The target is a kinase from Micrococcales, possibly a single domain of the protein.

Target sequence: MSRDQVVLVCGVAGAGKSTLARELESDGYVLLSFDQTAWEAGHREHPVPPHVADEVHARLTGRLLSLVADGRDVVVDTSFWSRASRDRYRTVLAPTGVVPVVWFLDVARDVVLARLARRRGAGPDDVLVPPDLAERYLDGFERPTAEEGPVRVLTGG

Starting minibinder sequence: LDPSLPRPVRRAARHLIAAIVYGQAASRSGGNSPLSMSEASEFIDYEARELLREIRRARRRGRR

Modelled complex:
Amino acid sequence: MSRDQVVLVCGVAGAGKSTLARELESDGYVLLSFDQTAWEAGHREHPVPPHVADEVHARLTGRLLSLVADGRDVVVDTSFWSRASRDRYRTVLAPTGVVPVVWFLDVARDVVLARLARRRGAGPDDVLVPPDLAERYLDGFERPTAEEGPVRVLTGG
Amino acid sequence: LDPSLPRPVRRAARHLIAAIVYGQAASRSGGNSPLSMSEASEFIDYEARELLREIRRARRRGRR
């Protein structure tokens, strides 16, 4: 089997999605990033309103379709936190006949919580995720399943 | 928050507020946030839907 043409990187915050996406980019994948696309469209603020999020996804999916038509391998780096967010990209790609594969970085809950609690840069302006907020974020994450579509589970080891 | 609101509604509202406040603070930290723009956006949307669910449940119980 040839390598996956379209990869959706999936995992909770702190699981290593951006690192994986950059590794795929170094292997010849074109990287499509939600945050970079939002930046290029002039959006700097957080939270991103729903109409802005829709605009960014429209740009991402338009670029994705063009790249697929050109025969390029693509990795998409957005949240993919919910099944609906993954299904959006499956629906967009369905007319092309390309089935995306979700690469799920499955990191243990306690490892993720420790990573979210770590200070970065040790500066006074660093923002840490409050523990109760981190717990709620992890509780709401919708794990991908083989029932929804092709999934490759990566455990880090 | 209004203390006359049912406790589940008040709790869900606090969760949503915390997610929004964190997202805004993380955005101002120069891009080193543990949550990306897309992750924070989806999380805030989730908390908003949970608040709406609790409001609907409270209305079905007949709470004034």
């Amino acid at each position: 089997m040839s390598r996956d043409q379209v990869v959706l990187v999936c995992g909770v915050a702190g699981a290593g999605k951006s690192t994986l996406a950059r590794e795929l980019e170094s292997d010849g994948y074109v990287l499509l990033s939600f945050d970079q696309t939002a930046w290029e469209a002039g959006h700097r603020e957080h939270p991103v309103p729903p109409h802005v999020a829709d605009e960014v996804h429209a740009r991402l999916t338009g670029r994705l379709l063009s790249l697929v038509a050109d025969g390029r391998d693509v990795v998409v780096d957005t949240s993919f936190w919910s099944r609906a967010s993954r299904d959006r990209y499956r629906t967009v790609l369905a007319p092309t006949g390309v089935v995306p594969v979700v690469w799920f970085l499955d990191v243990a809950r306690d490892v993720v919580l420790a990573r979210l609690a770590r200070r970065r840069g040790a500066g006074p302006d660093d923002v840490l995720v409050p523990p109760d907020l981190a717990e709620r974020y992890l509780d709401g994450f919708e794990r991908p399943t083989a029932e929804e579509g092709p999934v490759r589970v990566l455990t880090g080891g | 928050l209004d203390p006359s609101l049912p406790r589940p509604v008040r709790r869900a509202a606090r969760h949503l507020i915390a997610a929004i406040v964190y997202g805004q603070a993380a955005s101002r930290s120069g891009g080193n946030s543990p949550l990306s723009m897309s992750e924070a956006s989806e999380f805030i949307d989730y908390e908003a839907r949970e608040l709406l669910r609790e409001i609907r449940r409270a209305r079905r119980r007949g709470r004034r």

Nothing here is measured experimentally; all structures and effects on binding are computational predictions.

The first mutant, S27L/M37W, alters both binder helices. Ser27 in helix 1 rests against target His46, while Met37 in helix 2 contacts target Phe34, Asp35, Ala38, His46 and Val48. Swapping in S27L/M37W is predicted to leave an equally good binder, and the starting design remains the current lead. Leu27 adds target Glu45, and Trp37 reaches target Trp39, His43 and Arg44 but leaves Phe34 and His46. The larger side chains seem to trade one set of contacts for another.

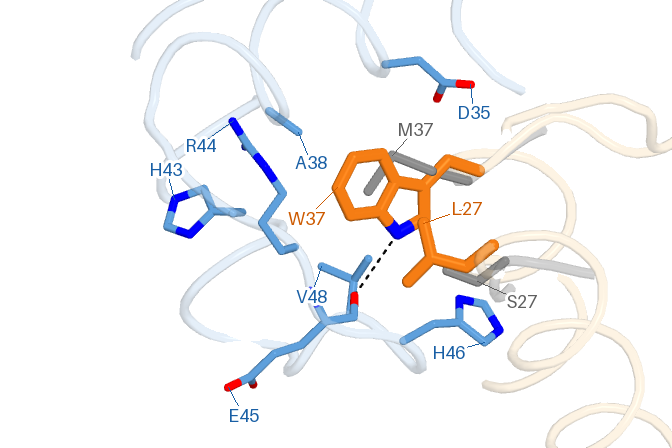
M37W and S27L near target Asp35, Ala38, Glu45 and His46, with old side chains in gray, new ones in orange and target residues in blue. Only one of the repeated predictions is pictured each time, with dashes for its possible hydrogen bonds; the text goes by what most predictions agree on, which may be fewer bonds.

N32R/E42R introduces two arginines. Binder Asn32, in the loop, only grazes target Arg120, whereas Glu42 in helix 2 hydrogen-bonds to target Ser79, Ser82 and the Trp81 backbone. The modelled complex is about equally stable, and the pair is not kept. Arg32 forms a salt bridge with target Asp126, while Arg42 lies against Ser79 and Trp81 without the hydrogen bonds. The gain and the loss may cancel.

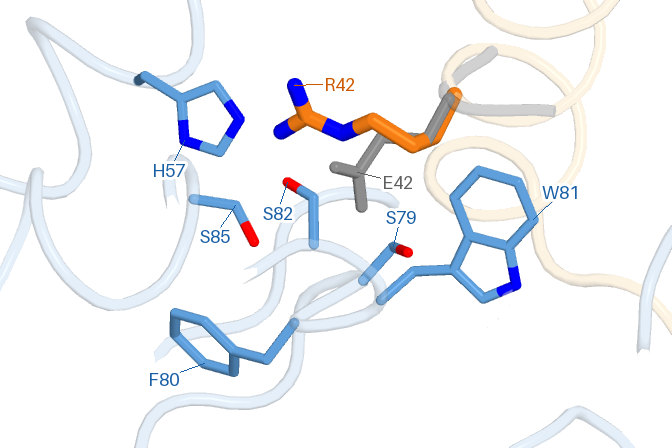
E42R with target Ser79, Trp81, Ser82 and Ser85.

S38H enlarges a helix 2 serine that touches target Phe34 and Ser79 and hydrogen-bonds to Asp35 and the Ser79 backbone. With S38H in place, the binder is expected to bind much as before, so the current lead stands. His38 keeps the Phe34 and Ser79 interactions but loses the bond to Asp35. The site apparently accommodates a ring without benefiting from it.

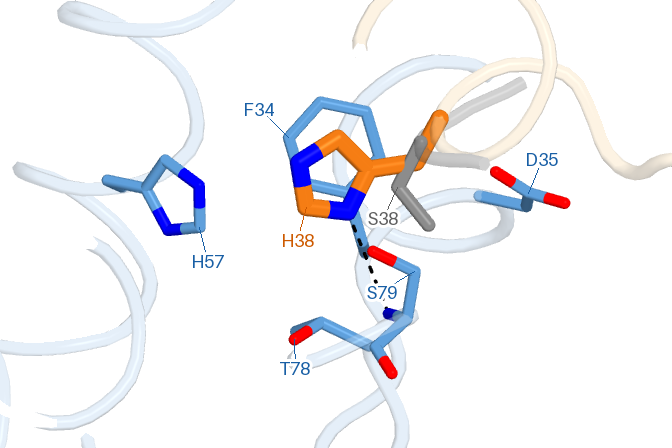
S38H with target Phe34, Asp35 and Ser79.

E39L removes the charge from binder Glu39 in helix 2, which forms a salt bridge with target Lys17 and touches Ala13 and Ser79. Swapping in leucine leaves predicted affinity about the same, and the mutation is not adopted. Leu39 sits against target Ser79, Trp81 and Tyr137. Nonpolar contact with the two aromatic rings probably compensates for the lost ion pair.

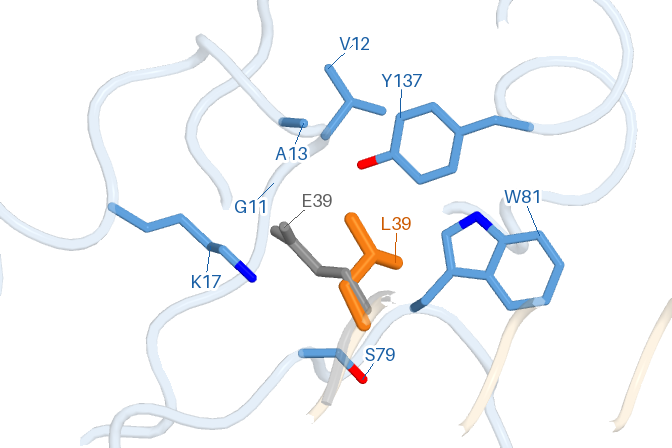
E39L with target Ala13, Lys17, Ser79, Trp81 and Tyr137.

E39D/F43L shortens the same glutamate and replaces binder Phe43, which lies one helical turn away against target Trp81, Leu133, Arg136 and Tyr137. Following E39D/F43L, the complex is computed to be more stable, and this mutant becomes the current lead. Asp39 retains the Lys17 salt bridge and adds hydrogen bonds to target Ser79 and Tyr137, while Leu43 keeps all of the phenylalanine's partners except Arg136. The shorter acid may be better placed among these polar groups, although neither mutation is tested alone.

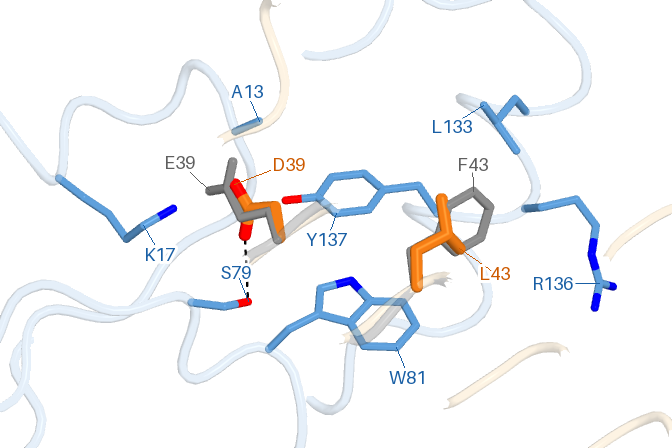
E39D and F43L with target Lys17, Ser79, Trp81, Leu133 and Tyr137.

Y46F removes the hydroxyl from binder Tyr46, a helix 2 residue lying against target Trp81 and Gly140. With Y46F in place, predicted binding is about the same, and the current lead keeps its tyrosine. Phe46 touches the same two residues, which suggests that the ring makes the interaction and the hydroxyl adds little.

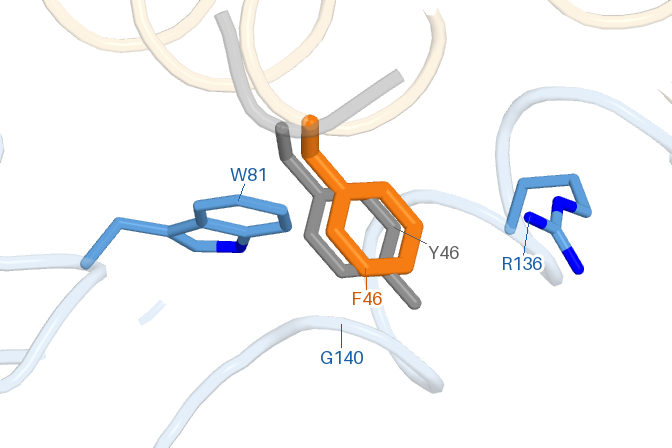
Y46F with target Trp81, Arg136 and Gly140.

S36Y puts a large ring at the end of the binder loop, where Ser36 has only marginal contact with target Asp35 and His46. Swapping in S36Y is predicted to give a weaker binder, and it is dropped. Tyr36 reaches target Lys17, Asp77 and Thr78 and hydrogen-bonds to Asp77. However, binder Met37 loses target Phe34, and binder Glu42 loses its bonds to Ser85 and the Trp81 backbone. Making room for the ring may shift helix 2 at a cost that exceeds the gain.

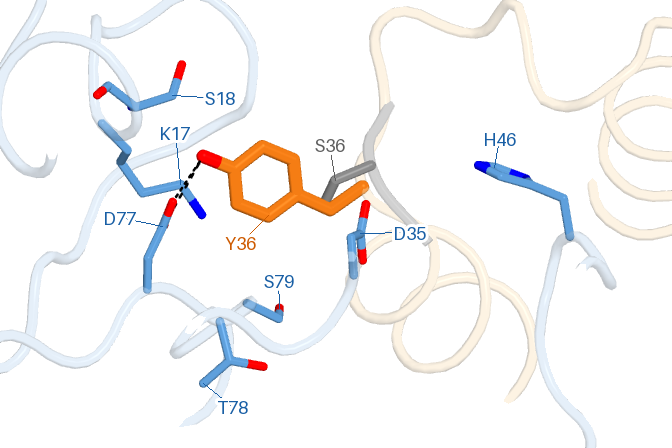
S36Y with target Lys17, Asp35, Asp77 and Thr78.

Y46W offers a two-ring side chain in place of binder Tyr46, which contacts target Trp81 and Gly140. The modelled complex is more stable, and Y46W joins E39D/F43L in the current lead. Trp46 keeps both contacts and extends to target Arg136. Since tyrosine and phenylalanine behave alike here, the likely advantage is the broader indole surface, which suits both an aromatic neighbour and the long arginine side chain.

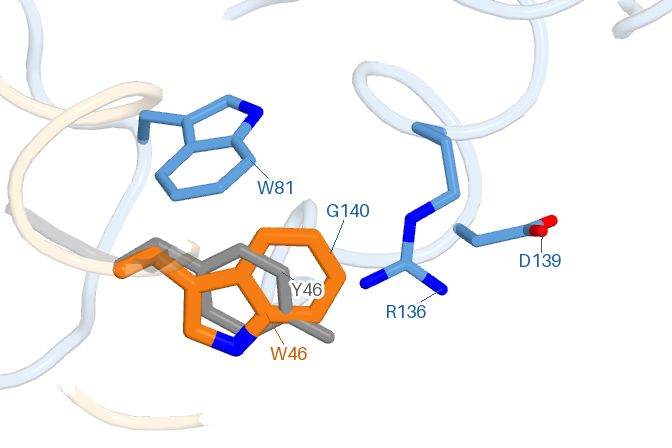
Y46W with target Trp81, Arg136, Asp139 and Gly140.

G23A/S41P changes two residues with little target contact: binder Gly23 in helix 1, near target His46 and Pro47, and Ser41 in helix 2, near Pro47 and Val48. With both in place, the binder is expected to bind worse, and the current lead is retained. Ala23 and Pro41 each touch target Pro47, but binder Met37 loses its backbone hydrogen bond to Asp35, and binder Asp39 loses the Lys17 salt bridge. Proline constrains the backbone and may reposition the start of helix 2, though its effect is not separated from that of Ala23.

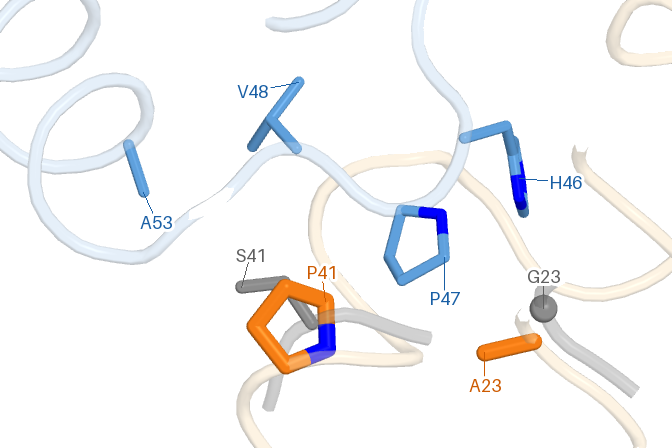
S41P and G23A with target His46, Pro47 and Val48.

A18G/E47Q alters binder Ala18 in helix 1, which brushes target Leu133, and Glu47 in helix 2, which forms a salt bridge with target Arg136. Swapping in this pair gives a far poorer prediction for binding, and it is discarded. The mutant cannot be placed reliably on the target, so there are no new contacts to interpret. Glutamine removes the charge that pairs with Arg136, and glycine tends to destabilize helices; either or both could be responsible.

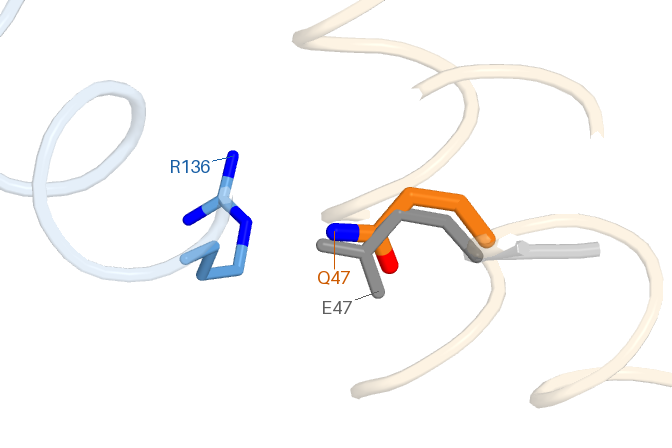
E47Q with target Arg136.

M37Q substitutes a polar side chain of similar length for binder Met37, which touches target Phe34, Asp35, Ala38 and His46. Following M37Q, the complex is predicted to be equally stable, and methionine stays. Gln37 keeps Phe34 and His46 and hydrogen-bonds to the backbone of target Glu45, but gives up Asp35 and Ala38. The new bond plausibly offsets the reduced packing.

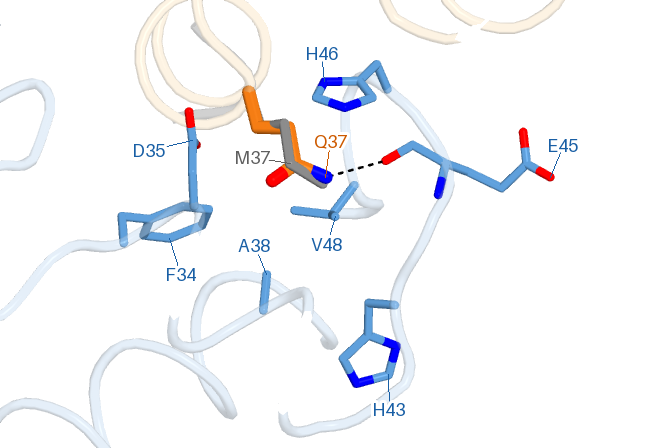
M37Q with target Phe34, Asp35, Ala38, Glu45 and His46.

Q24M replaces binder Gln24 in helix 1, which only skims target His46. With Q24M in place, computed binding is essentially unchanged, and the mutation is not carried forward. Met24 lies near target His46 and Pro47 without settling against either, so the position is probably too peripheral for this exchange to matter.

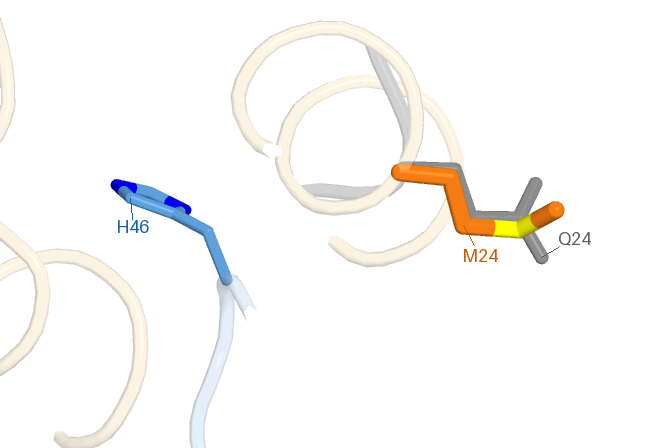
Q24M with target His46.

S27A/W46Y trims binder Ser27, beside target His46, and restores tyrosine in place of binder Trp46, which spans target Trp81, Arg136 and Gly140. Swapping in these mutations is expected to weaken binding, so the current lead stands. Ala27 still touches His46, but Tyr46 no longer reaches Arg136. The smaller ring is the likelier cause, given the earlier Y46W result, although a contribution from S27A cannot be excluded.

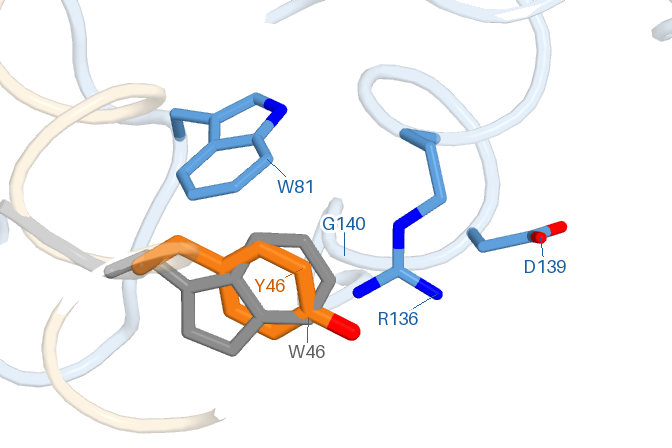
W46Y with target Trp81, Arg136, Asp139 and Gly140.

A40L extends binder Ala40, a helix 2 residue in contact with target Pro47. Following A40L, the computed complex is more stable, and the mutation is added to the current lead. Leu40 covers both His46 and Pro47 of that target loop, while binder Tyr22 gains target Pro130 and binder Leu35 gains Val129. Leucine probably fills space that alanine leaves open beside the histidine and proline rings.

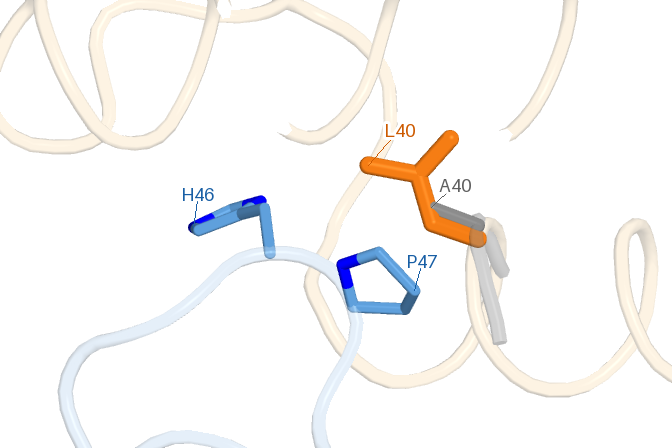
A40L with target His46 and Pro47.

G23A/S41P is next applied to the design carrying Leu40, in which binder Gly23 lies just at the edge of target His46 and Pro47, and Ser41 at the edge of Pro47 and Ala53. With the pair in place, the binder is predicted to bind better, and this mutant becomes the current lead. Ala23 meets target Pro47, while Pro41 only grazes Val48. Several contacts elsewhere disappear, including the bond from binder Glu42 to the target Trp81 backbone, so contacts alone do not explain the gain. The two backgrounds tested differ only at position 40, suggesting that Leu40 changes how the pair is accommodated.

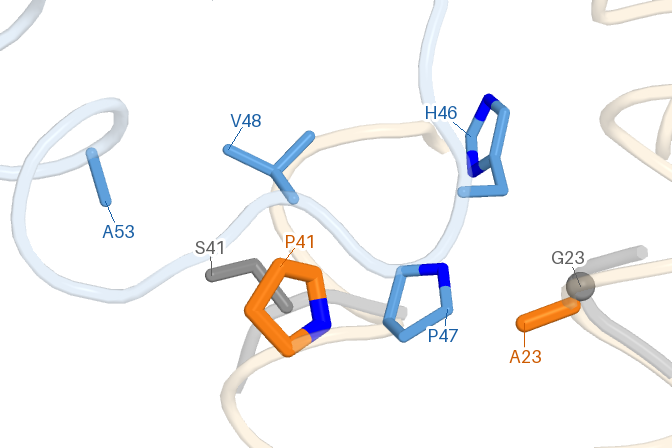
G23A and S41P with target His46, Pro47, Val48 and Ala53.

Y22V/M37K changes binder Tyr22 in helix 1, which lies across target Val127, Val129, Pro130 and Leu133, together with Met37, now against target Asp35 and His46. Swapping in Y22V/M37K leaves a far weaker binder in the prediction, and neither mutation is kept. Val22 loses Val127 and Pro130, whereas Lys37 keeps the methionine's partners but forms no salt bridge with Asp35. Reduced coverage of the hydrophobic patch is a likely cause, although the added charge at position 37 may also contribute.

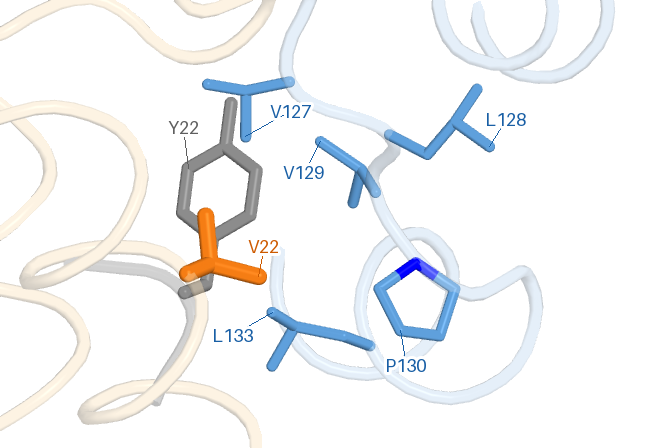
Y22V with target Val127, Val129, Pro130 and Leu133.

L40K places a charge at binder Leu40, which in the current lead rests on target His46. Following L40K, the modelled complex is less stable, and leucine is retained. Lys40 touches and hydrogen-bonds to His46, but binder Asp39 loses its bond to target Tyr137, and binder Glu42 its bond to Ser79. As leucine outperforms both alanine and lysine, the site appears to prefer nonpolar bulk.

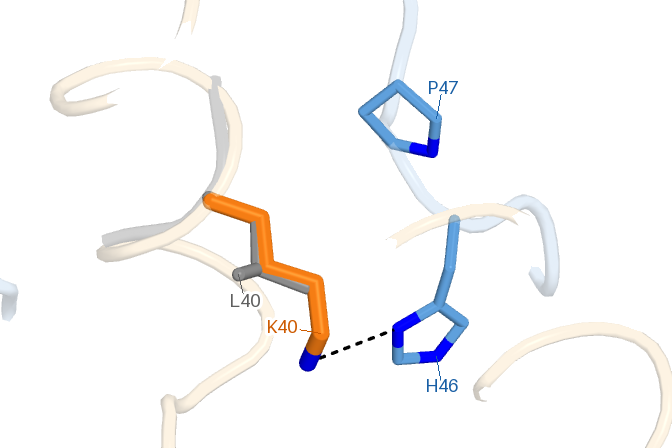
L40K with target His46 and Pro47.

W46Y is tested alone, with binder Trp46 now contacting target Trp81, Arg136, Asp139 and Gly140. With tyrosine in place, the binder is expected to bind worse, so tryptophan stays. Tyr46 keeps only Trp81 and Gly140. This single mutation supports the inference that the greater reach of the indole is what matters.

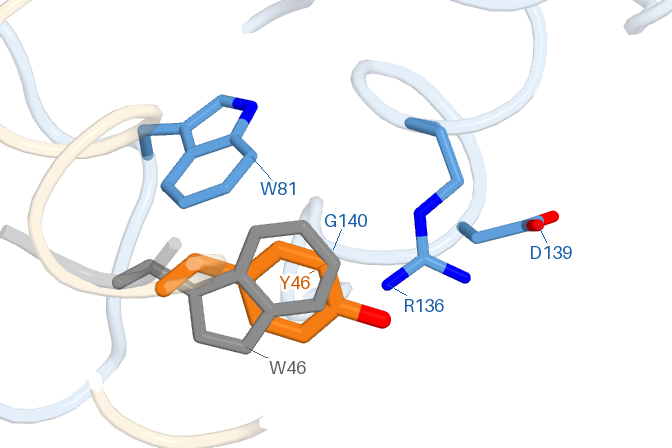
W46Y with target Trp81, Arg136, Asp139 and Gly140.

The best design overall carries G23A/E39D/A40L/S41P/F43L/Y46W. It is predicted to bind far better than the starting design, and its interface is modelled with confidence.

Final minibinder sequence: LDPSLPRPVRRAARHLIAAIVYAQAASRSGGNSPLSMSDLPELIDWEARELLREIRRARRRGRR

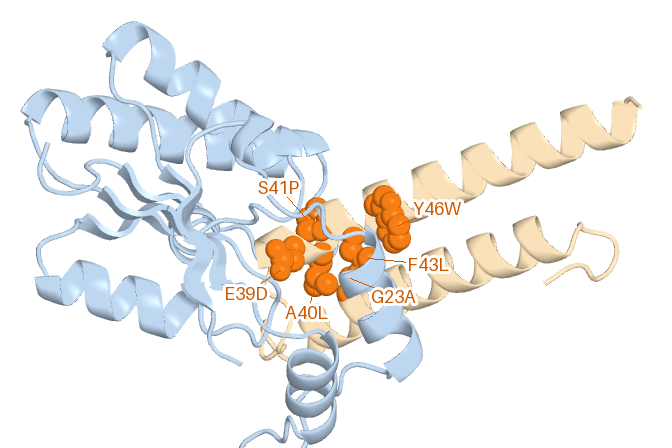
The final complex, with the target in pale blue, the binder in pale orange and side chains that differ from the start as orange spheres.

For this target, the predictions favor a binder that covers its nonpolar surfaces while pairing with the polar groups between them. The clearest preferences are tryptophan at binder position 46, spanning target Trp81 to Gly140 and reaching Arg136, and leucine at position 40, against target His46. The favored design also keeps Tyr22 across target Val127, Val129, Pro130 and Leu133, and Glu47 paired with target Arg136, although both are tested only within double mutants. Asp39 and Leu43 are favored together, the short acid bonding to target Ser79 and Tyr137 and the leucine lying against Trp81 and Tyr137. Binder Ser38 and Glu42 add hydrogen bonds around target Ser79 but appear replaceable, as does Gln24, and position 37 accepts glutamine.

The predictions disfavor tyrosine at binder position 36, lysine at 40, a return to the smaller ring at 46 and, most strongly, the pairs A18G/E47Q and Y22V/M37K. Ala23 and Pro41 are favored only as a pair in the presence of Leu40, so their predicted benefit should not be assumed in another background.